Design review of a minibinder against a Pseudomonas CdiI immunity protein

The target is a CdiI immunity protein domain-containing protein from Pseudomonas, possibly a single domain of it. Its site is mostly helical and mixes aromatic side chains with acidic and small polar ones.

Target sequence: MKNKPSMSIIRGLLFTYDIENTDDLEREKLIASKDINNERELIKLFDELTKPEFLAYTKTEQEWFIDSITHFLATNDSFDAVFKNMATYFSAPVIDQKKFMHVLLSCLKNYYYTPNSES

Starting binder sequence: MLTEEERRRRRRAENLYWVLRFELGASPSDPERLREAVAAKSDEELEELEQIAEVFDPDDDYADFAEAVLEFVREAREARRQ

Predicted complex (target, then binder):
């Protein structure tokens, strides 16, 4: 099944970090504790909170996320559709949205190809 | 008590539900507003809504909402076929 690239599905993946996601105080504290503008800290946050949710999607859906991010980075589109209306538990705004998305893409590819990499 | 895998599936369903809610600006409690919101979408946007709504499994939380969105997408497409 081929799905068209979607900013909306990318935002769905990032709902983990949205303030409407209110059911886990420890997750909120973890999110707020990381400097999401520091690549190493951002990777750790994605490994802990995004990886398990991403792996709950089917392989086809995982490919959809990866293909969507790849597409919008390649076309040099703004990610305002993702970030503009997203209120997050992050302790600071995302300074460089494209850098954030490059880091996310790299992490998702790793999760997709090596879902049990901690082995 | 939920298994960790079941918690992840519920989180996935909630994430997808909020995607549809944000795109449509309408909730399941207002089906007339939901129908109008879907009817206002372009053909490309209807295709995107369909793709998102089809991700839901029948057993997921909010699966009824996803089905309503799909029904309204079908209605909007039918209305456009003169």
């Amino acid at each position: 099944m081929k799905n068209k690239p979607s900013m909306s599905i990318i935002r769905g993946l990032l709902f983990t970090y949205d303030i409407e996601n209110t059911d886990d105080l420890e997750r909120e504290k973890l999110i707020a504790s990381k400097d999401i503008n520091n690549e190493r800290e951002l990777i750790k946050l994605f490994d802990e909170l995004t990886k398990p949710e991403f792996l709950a999607y089917t392989k086809t859906e995982q490919e959809w996320f990866i293909d969507s991010i790849t597409h919008f980075l390649a076309t040099n589109d703004s990610f305002d559709a993702v970030f503009k209306n997203m209120a997050t538990y992050f302790s600071a705004p995302v300074i460089d949205q494209k850098k954030f998305m490059h880091v996310l893409l790299s992490c998702l590819k790793n999760y997709y190809y090596t879902p049990n990499s901690e082995s | 008590m939920l298994t960790e895998e079941e918690r992840r599936r519920r989180r996935r369903a909630e994430n997808l539900y909020w995607v549809l809610r944000f795109e449509l600006g309408a909730s399941p409690s207002d089906p007339e507003r939901l129908r109008e919101a879907v009817a206002a979408k372009s053909d490309e946007e209807l295709e995107e809504l369909e793709q998102i709504a089809e991700v839901f499994d029948p057993d997921d939380d909010y699966a009824d909402f996803a089905e309503a969105v799909l029904e309204f997408v079908r209605e909007a497409r039918e209305a456009r076929r003169q």

The 82-residue binder meets the site with its first and third helices. No binder here has been made or tested, and all structures and outcomes are computed. Each candidate carries binder mutations made on the reference, the best design so far.

The first candidate combines R12H and E14N in helix 1. Binder Arg12 lies against target Tyr57 and forms a salt bridge with target Glu61, while binder Glu14 touches target Phe15. The predicted outcome against the reference is a large loss. No reliable pose emerges, so the contacts cannot explain it.

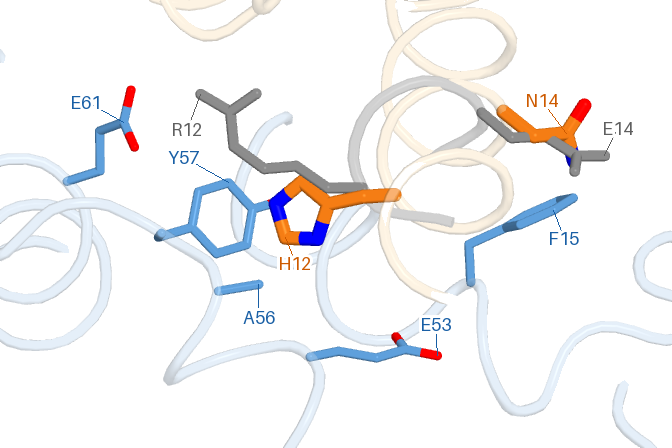
R12H and E14N near target Phe15, Tyr57 and Glu61, with old side chains gray, new ones orange and target residues blue. Throughout, dashed lines are the polar contacts of just the one model drawn; the text follows the consensus of the predictions, so the two can differ.

E23L and E48R replace glutamates in helices 1 and 3 that hydrogen-bond to target Ser8 and Ser6, respectively. This candidate is predicted to underperform the reference by a wide margin. Its placement is uncertain, though losing acceptors for the serine hydroxyls is a plausible cause.

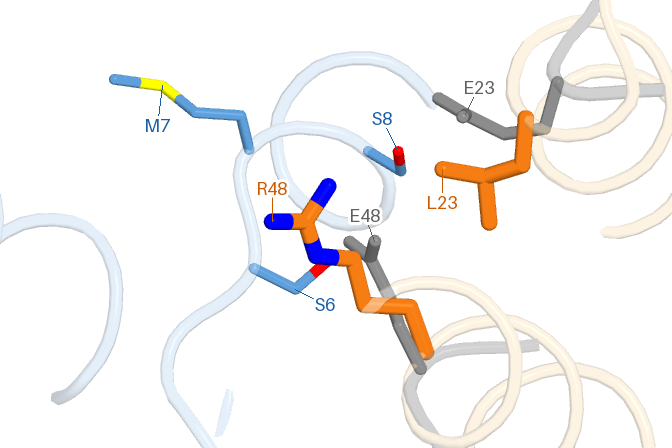
E48R and E23L laid onto the earlier pose, beside target Ser6, Met7 and Ser8.

R8V changes a helix 1 residue resting on target Pro52, and I52G a helix 3 residue that grazes target Ser6, Ser8 and Trp64. The variant shows much poorer predicted binding. It has no dependable pose. Glycine may destabilize helix 3, but the two effects are not separated.

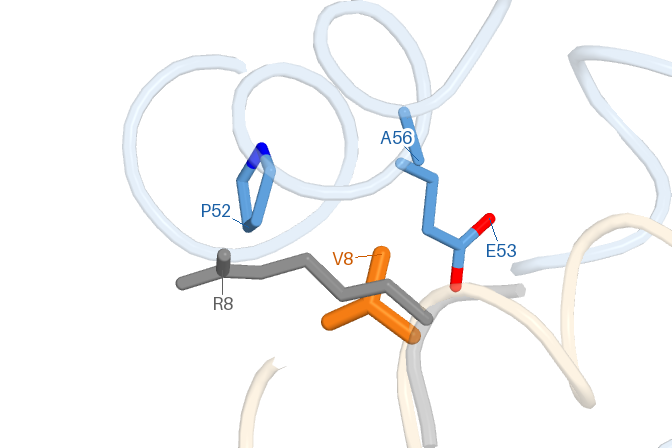
R8V beside target Pro52, Glu53 and Ala56.

Q51E and V55D both fall in helix 3. Binder Gln51 touches target Asn3 and Trp64 and hydrogen-bonds to the backbone of target Lys4, while binder Val55 meets target Glu61 and Trp64. The computed result is a large loss. The binder cannot be placed with confidence, perhaps because added negative charge suits neither the target's glutamate nor its tryptophan ring.

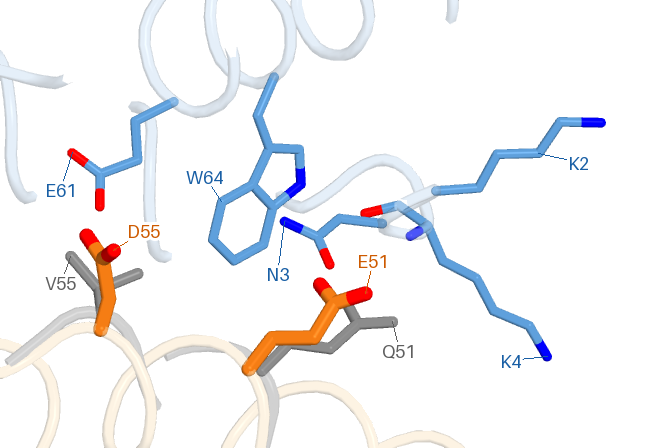
Q51E and V55D laid onto the earlier pose, near target Asn3, Lys4, Glu61 and Trp64.

W18A removes a helix 1 ring lying on target Phe15, and V55M lengthens the side chain facing target Glu61 and Trp64. The candidate is predicted to outperform the reference and takes its place. Binder Ala18 still touches target Phe15, and binder Met55 extends its reach to target Ile9 and Tyr57. Binder Arg21 gains a salt bridge to target Glu20, and binder Ile52 settles against target Trp64. Flexible methionine may fill the aromatic patch better while alanine frees room nearby, but neither can be credited alone.

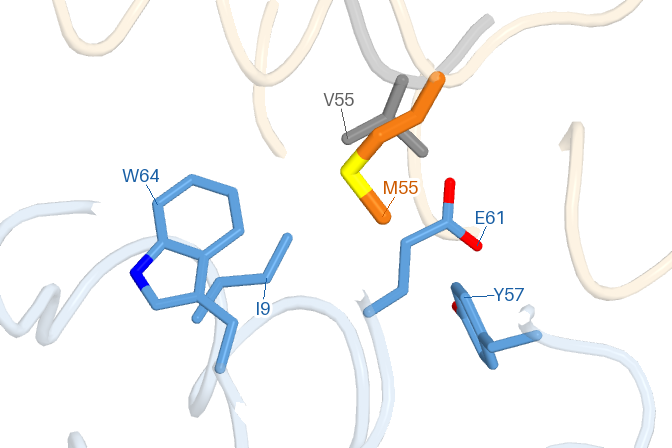
V55M among target Ile9, Tyr57, Glu61 and Trp64.

V19A trims a helix 1 residue that sits against target Ser8. The variant shows much better predicted binding and becomes the reference. Binder Ala19 only brushes target Ser8, Ile9 and Gly12, yet binder Phe22 gains contact with target Met7, Ser8 and Ala81. The smaller side chain probably lets the helix seat more closely, outweighing a lost salt bridge between binder Arg11 and target Glu53.

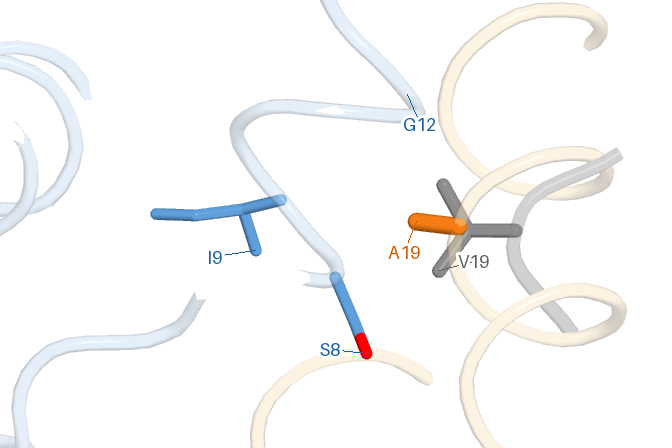
V19A facing target Ser8, Ile9 and Gly12.

R12Q and N15L come next. Binder Arg12 now touches target Ala56 as well as Tyr57 and Glu61, and binder Asn15, in helix 1, covers target Gly12 and hydrogen-bonds to target Glu53. The modelled outcome is a large loss, with no trustworthy pose. Leucine cannot make that hydrogen bond and glutamine cannot form a salt bridge, so either could contribute.

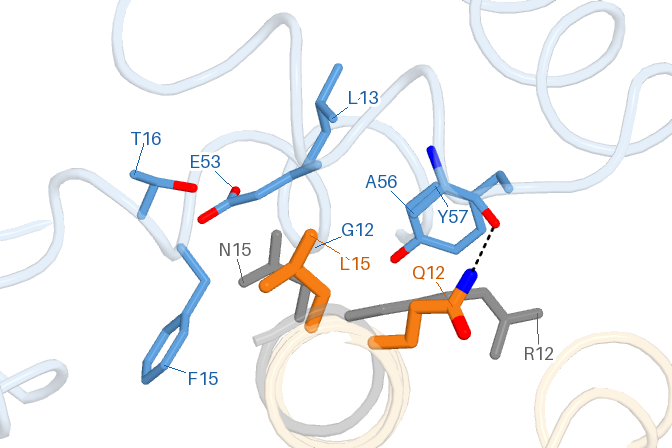
N15L and R12Q near target Gly12, Thr16, Glu53 and Tyr57.

N15F replaces the same asparagine, and Q51M a glutamine that now hydrogen-bonds to target Asn3 and touches target Trp64. The binder is predicted to fall far short of the reference. Binder Phe15 spreads over target Gly12, Phe15, Thr16, Glu53 and Tyr57, and binder Met51 meets target Asn3, Lys4 and Trp64. Both hydrogen bonds disappear, however, and binder Leu16 leaves target Tyr57. Broader contact apparently does not repay covering polar groups without giving them partners.

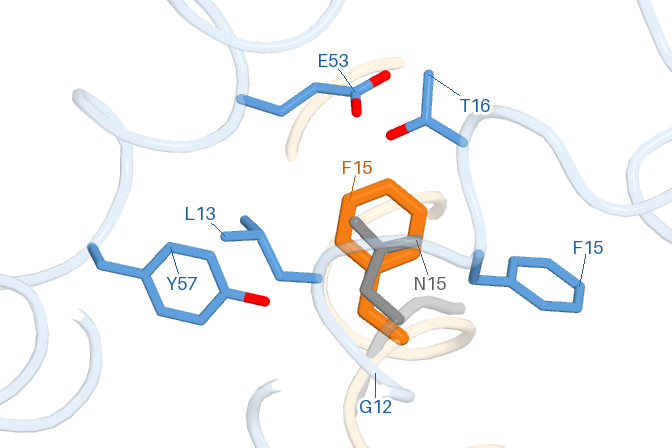
N15F among target Gly12, Phe15, Thr16, Glu53 and Tyr57.

R8I replaces the arginine on target Pro52, and E44D shortens a helix 3 residue salt-bridged to target Lys4. The variant shows better predicted binding, and both mutations enter the reference. The new residues keep the same partners, so the contacts do not explain the gain, although isoleucine is a reasonable match for a nonpolar proline ring.

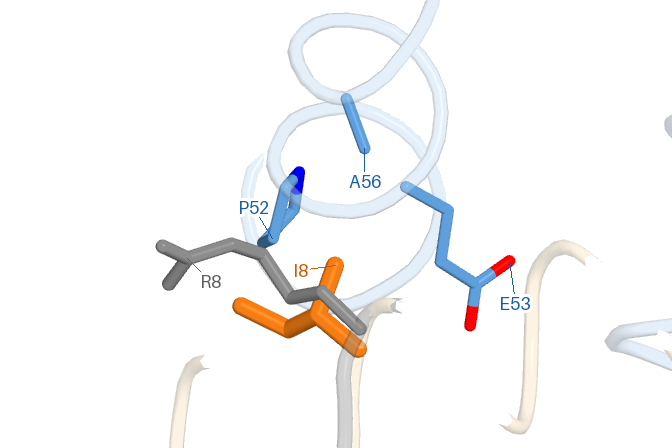
R8I beside target Pro52, Glu53 and Ala56.

R12M removes the charge paired with target Glu61, and E48Q neutralizes the glutamate bonded to target Ser6. The predicted outcome is a wash, and the reference stands. Binder Met12 lies along target Glu53, Ala56 and Tyr57, while binder Gln48 stays against target Ser6 and hydrogen-bonds to the backbone of target Lys4 and Pro5. The new interactions may offset those lost.

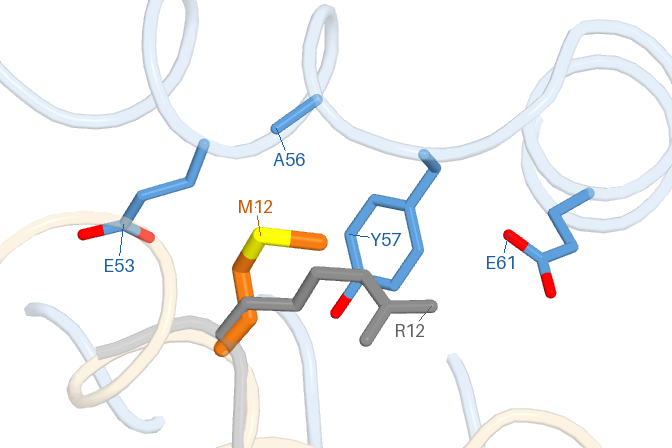
R12M near target Glu53, Ala56, Tyr57 and Glu61.

R12L alone replaces the arginine that contacts target Ala56, Tyr57 and Glu61. The binder is expected to perform like the reference, and the mutation is not kept. Binder Leu12 touches target Glu53, Ala56 and Tyr57, suggesting that the salt bridge is dispensable when a nonpolar side chain covers this surface.

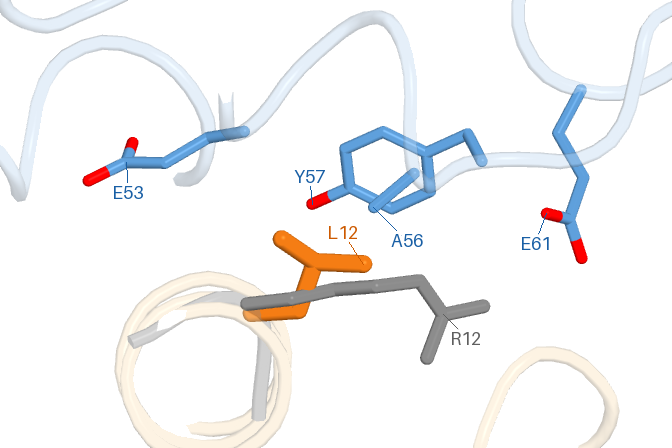
R12L near target Glu53, Ala56, Tyr57 and Glu61.

E48N shortens and neutralizes the residue bonded to target Ser6. The variant shows essentially unchanged predicted binding and is set aside. Binder Asn48 keeps the hydrogen bond, which seems to matter more than the charge.

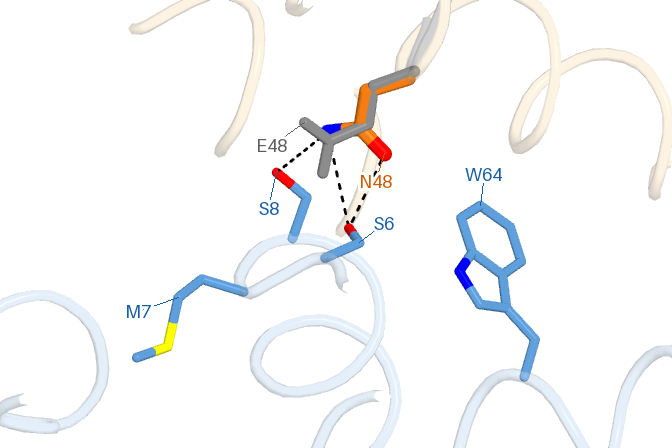
E48N near target Ser6, Met7, Ser8 and Trp64.

A18W restores tryptophan where alanine touches target Phe15, and M55L replaces the methionine now spanning target Tyr57, Glu61, Trp64 and Phe65. The computed outcome is a large loss. Binder Trp18 meets target Phe15 and Glu20, binder Arg21 loses its salt bridge to that glutamate, and binder Leu55 reaches only target Glu61 and Trp64. Crowding by the ring and leucine's shorter reach may both contribute.

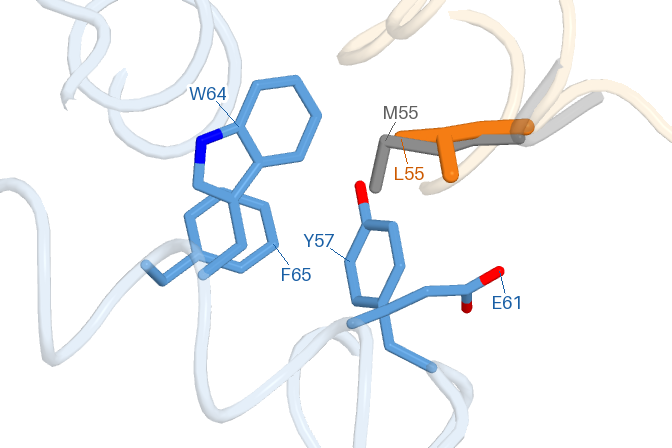
M55L among target Tyr57, Glu61, Trp64 and Phe65.

R11K alters a helix 1 arginine that pairs with target Asp24 and touches target Arg27 and Glu53, while E48L removes the partner of target Ser6. The candidate is predicted to underperform the reference greatly. The pose shifts, leaving binder Lys11 near the like charge of target Arg27 without a salt bridge, and binder Leu48 with no stable contact. Binder Phe22 loses target Val82 and Asn85, and binder Met55 loses target Phe65. One or both polar contacts probably help position the helices.

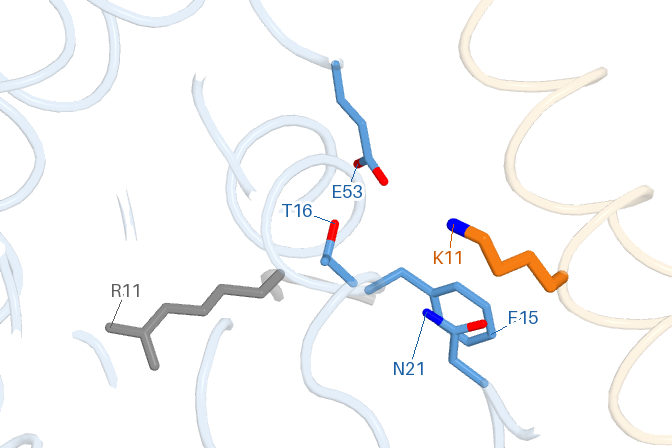
R11K with the old binder laid onto the new pose, near target Phe15, Thr16, Asn21 and Glu53.

N15Q lengthens the amide now bonded to target Thr16 and Glu53, and A18M enlarges the residue on target Phe15. Predicted binding is about the same, so neither is retained. Binder Gln15 keeps both hydrogen bonds and adds one to target Tyr57, and binder Met18 also reaches target Arg11 and Gly12. Binder Met55 loses target Phe65, which may cancel these gains.

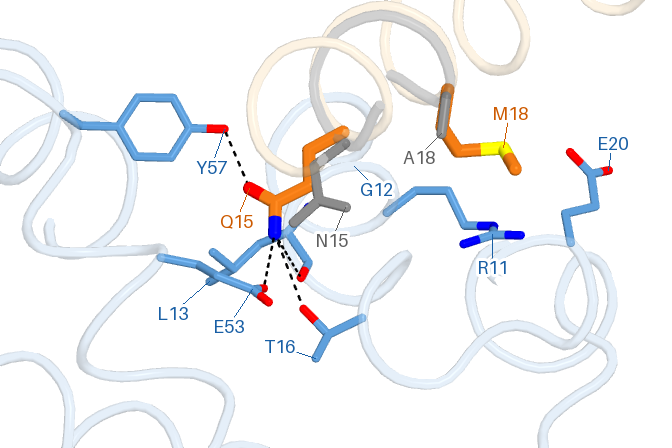
N15Q and A18M near target Arg11, Gly12, Thr16, Glu53 and Tyr57.

D44E reverts the aspartate paired with target Lys4. The predicted result is a wash, leaving the reference in place. Binder Glu44 scarcely reaches the lysine, which suggests that this salt bridge adds little and that R8I supplies most of the earlier gain.

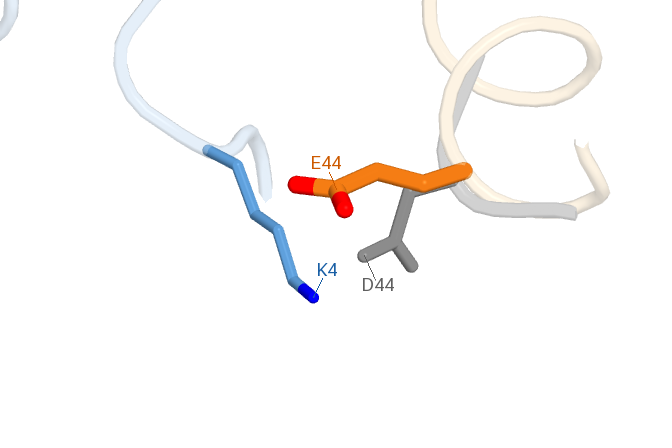
D44E beside target Lys4.

D44N removes the charge from the same partner of target Lys4. The binder is predicted to match the reference, which stays. Binder Asn44 hydrogen-bonds to the lysine instead, so charge again appears optional here.

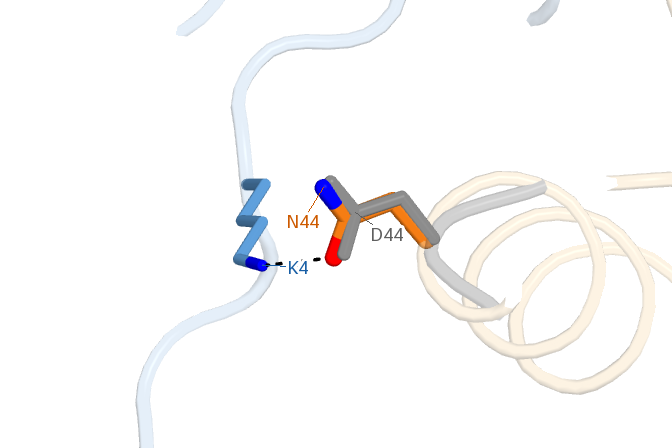
D44N beside target Lys4.

The best design carries R8I, W18A, V19A, E44D and V55M. It is predicted to bind far better than the start, and its interface is modelled with confidence.

Final binder sequence: MLTEEERIRRRRAENLYAALRFELGASPSDPERLREAVAAKSDDELEELEQIAEMFDPDDDYADFAEAVLEFVREAREARRQ

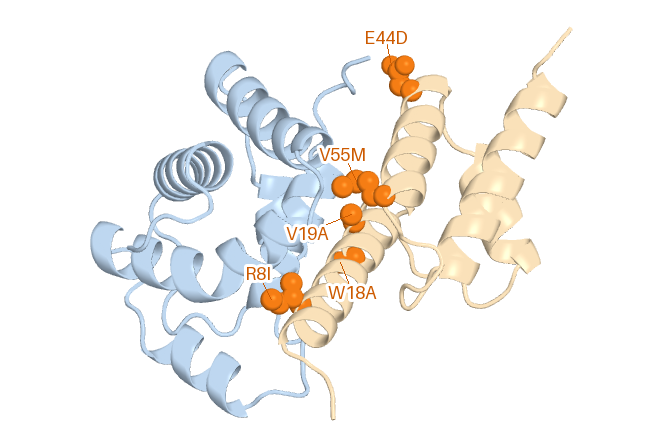
The final complex, with the target pale blue, the binder pale orange and side chains that differ from the start as orange spheres.

On binder helix 1, the predictions favor a small residue at position 19, with Phe22 spread across the target surface around Met7, Ser8 and Ala81. They favor isoleucine at binder position 8, a hydrogen-bonding amide at 15 and alanine or possibly methionine at 18, with binder Arg11 and Arg21 paired to target Asp24 and Glu20. Binder position 12 accepts arginine, leucine or methionine.

On binder helix 3, they favor methionine at 55 against the target's aromatic patch, a hydrogen-bonding side chain at 48, and retention of Gln51 and Ile52, while 44 tolerates either acid or asparagine. The cautions all rest on paired mutations. In the binder, the predictions disfavor hydrophobic residues at 15, 23 or 48, arginine at 48, lysine at 11, acids at 51 and 55, glycine at 52, His12 with Asn14, and Trp18 with Leu55.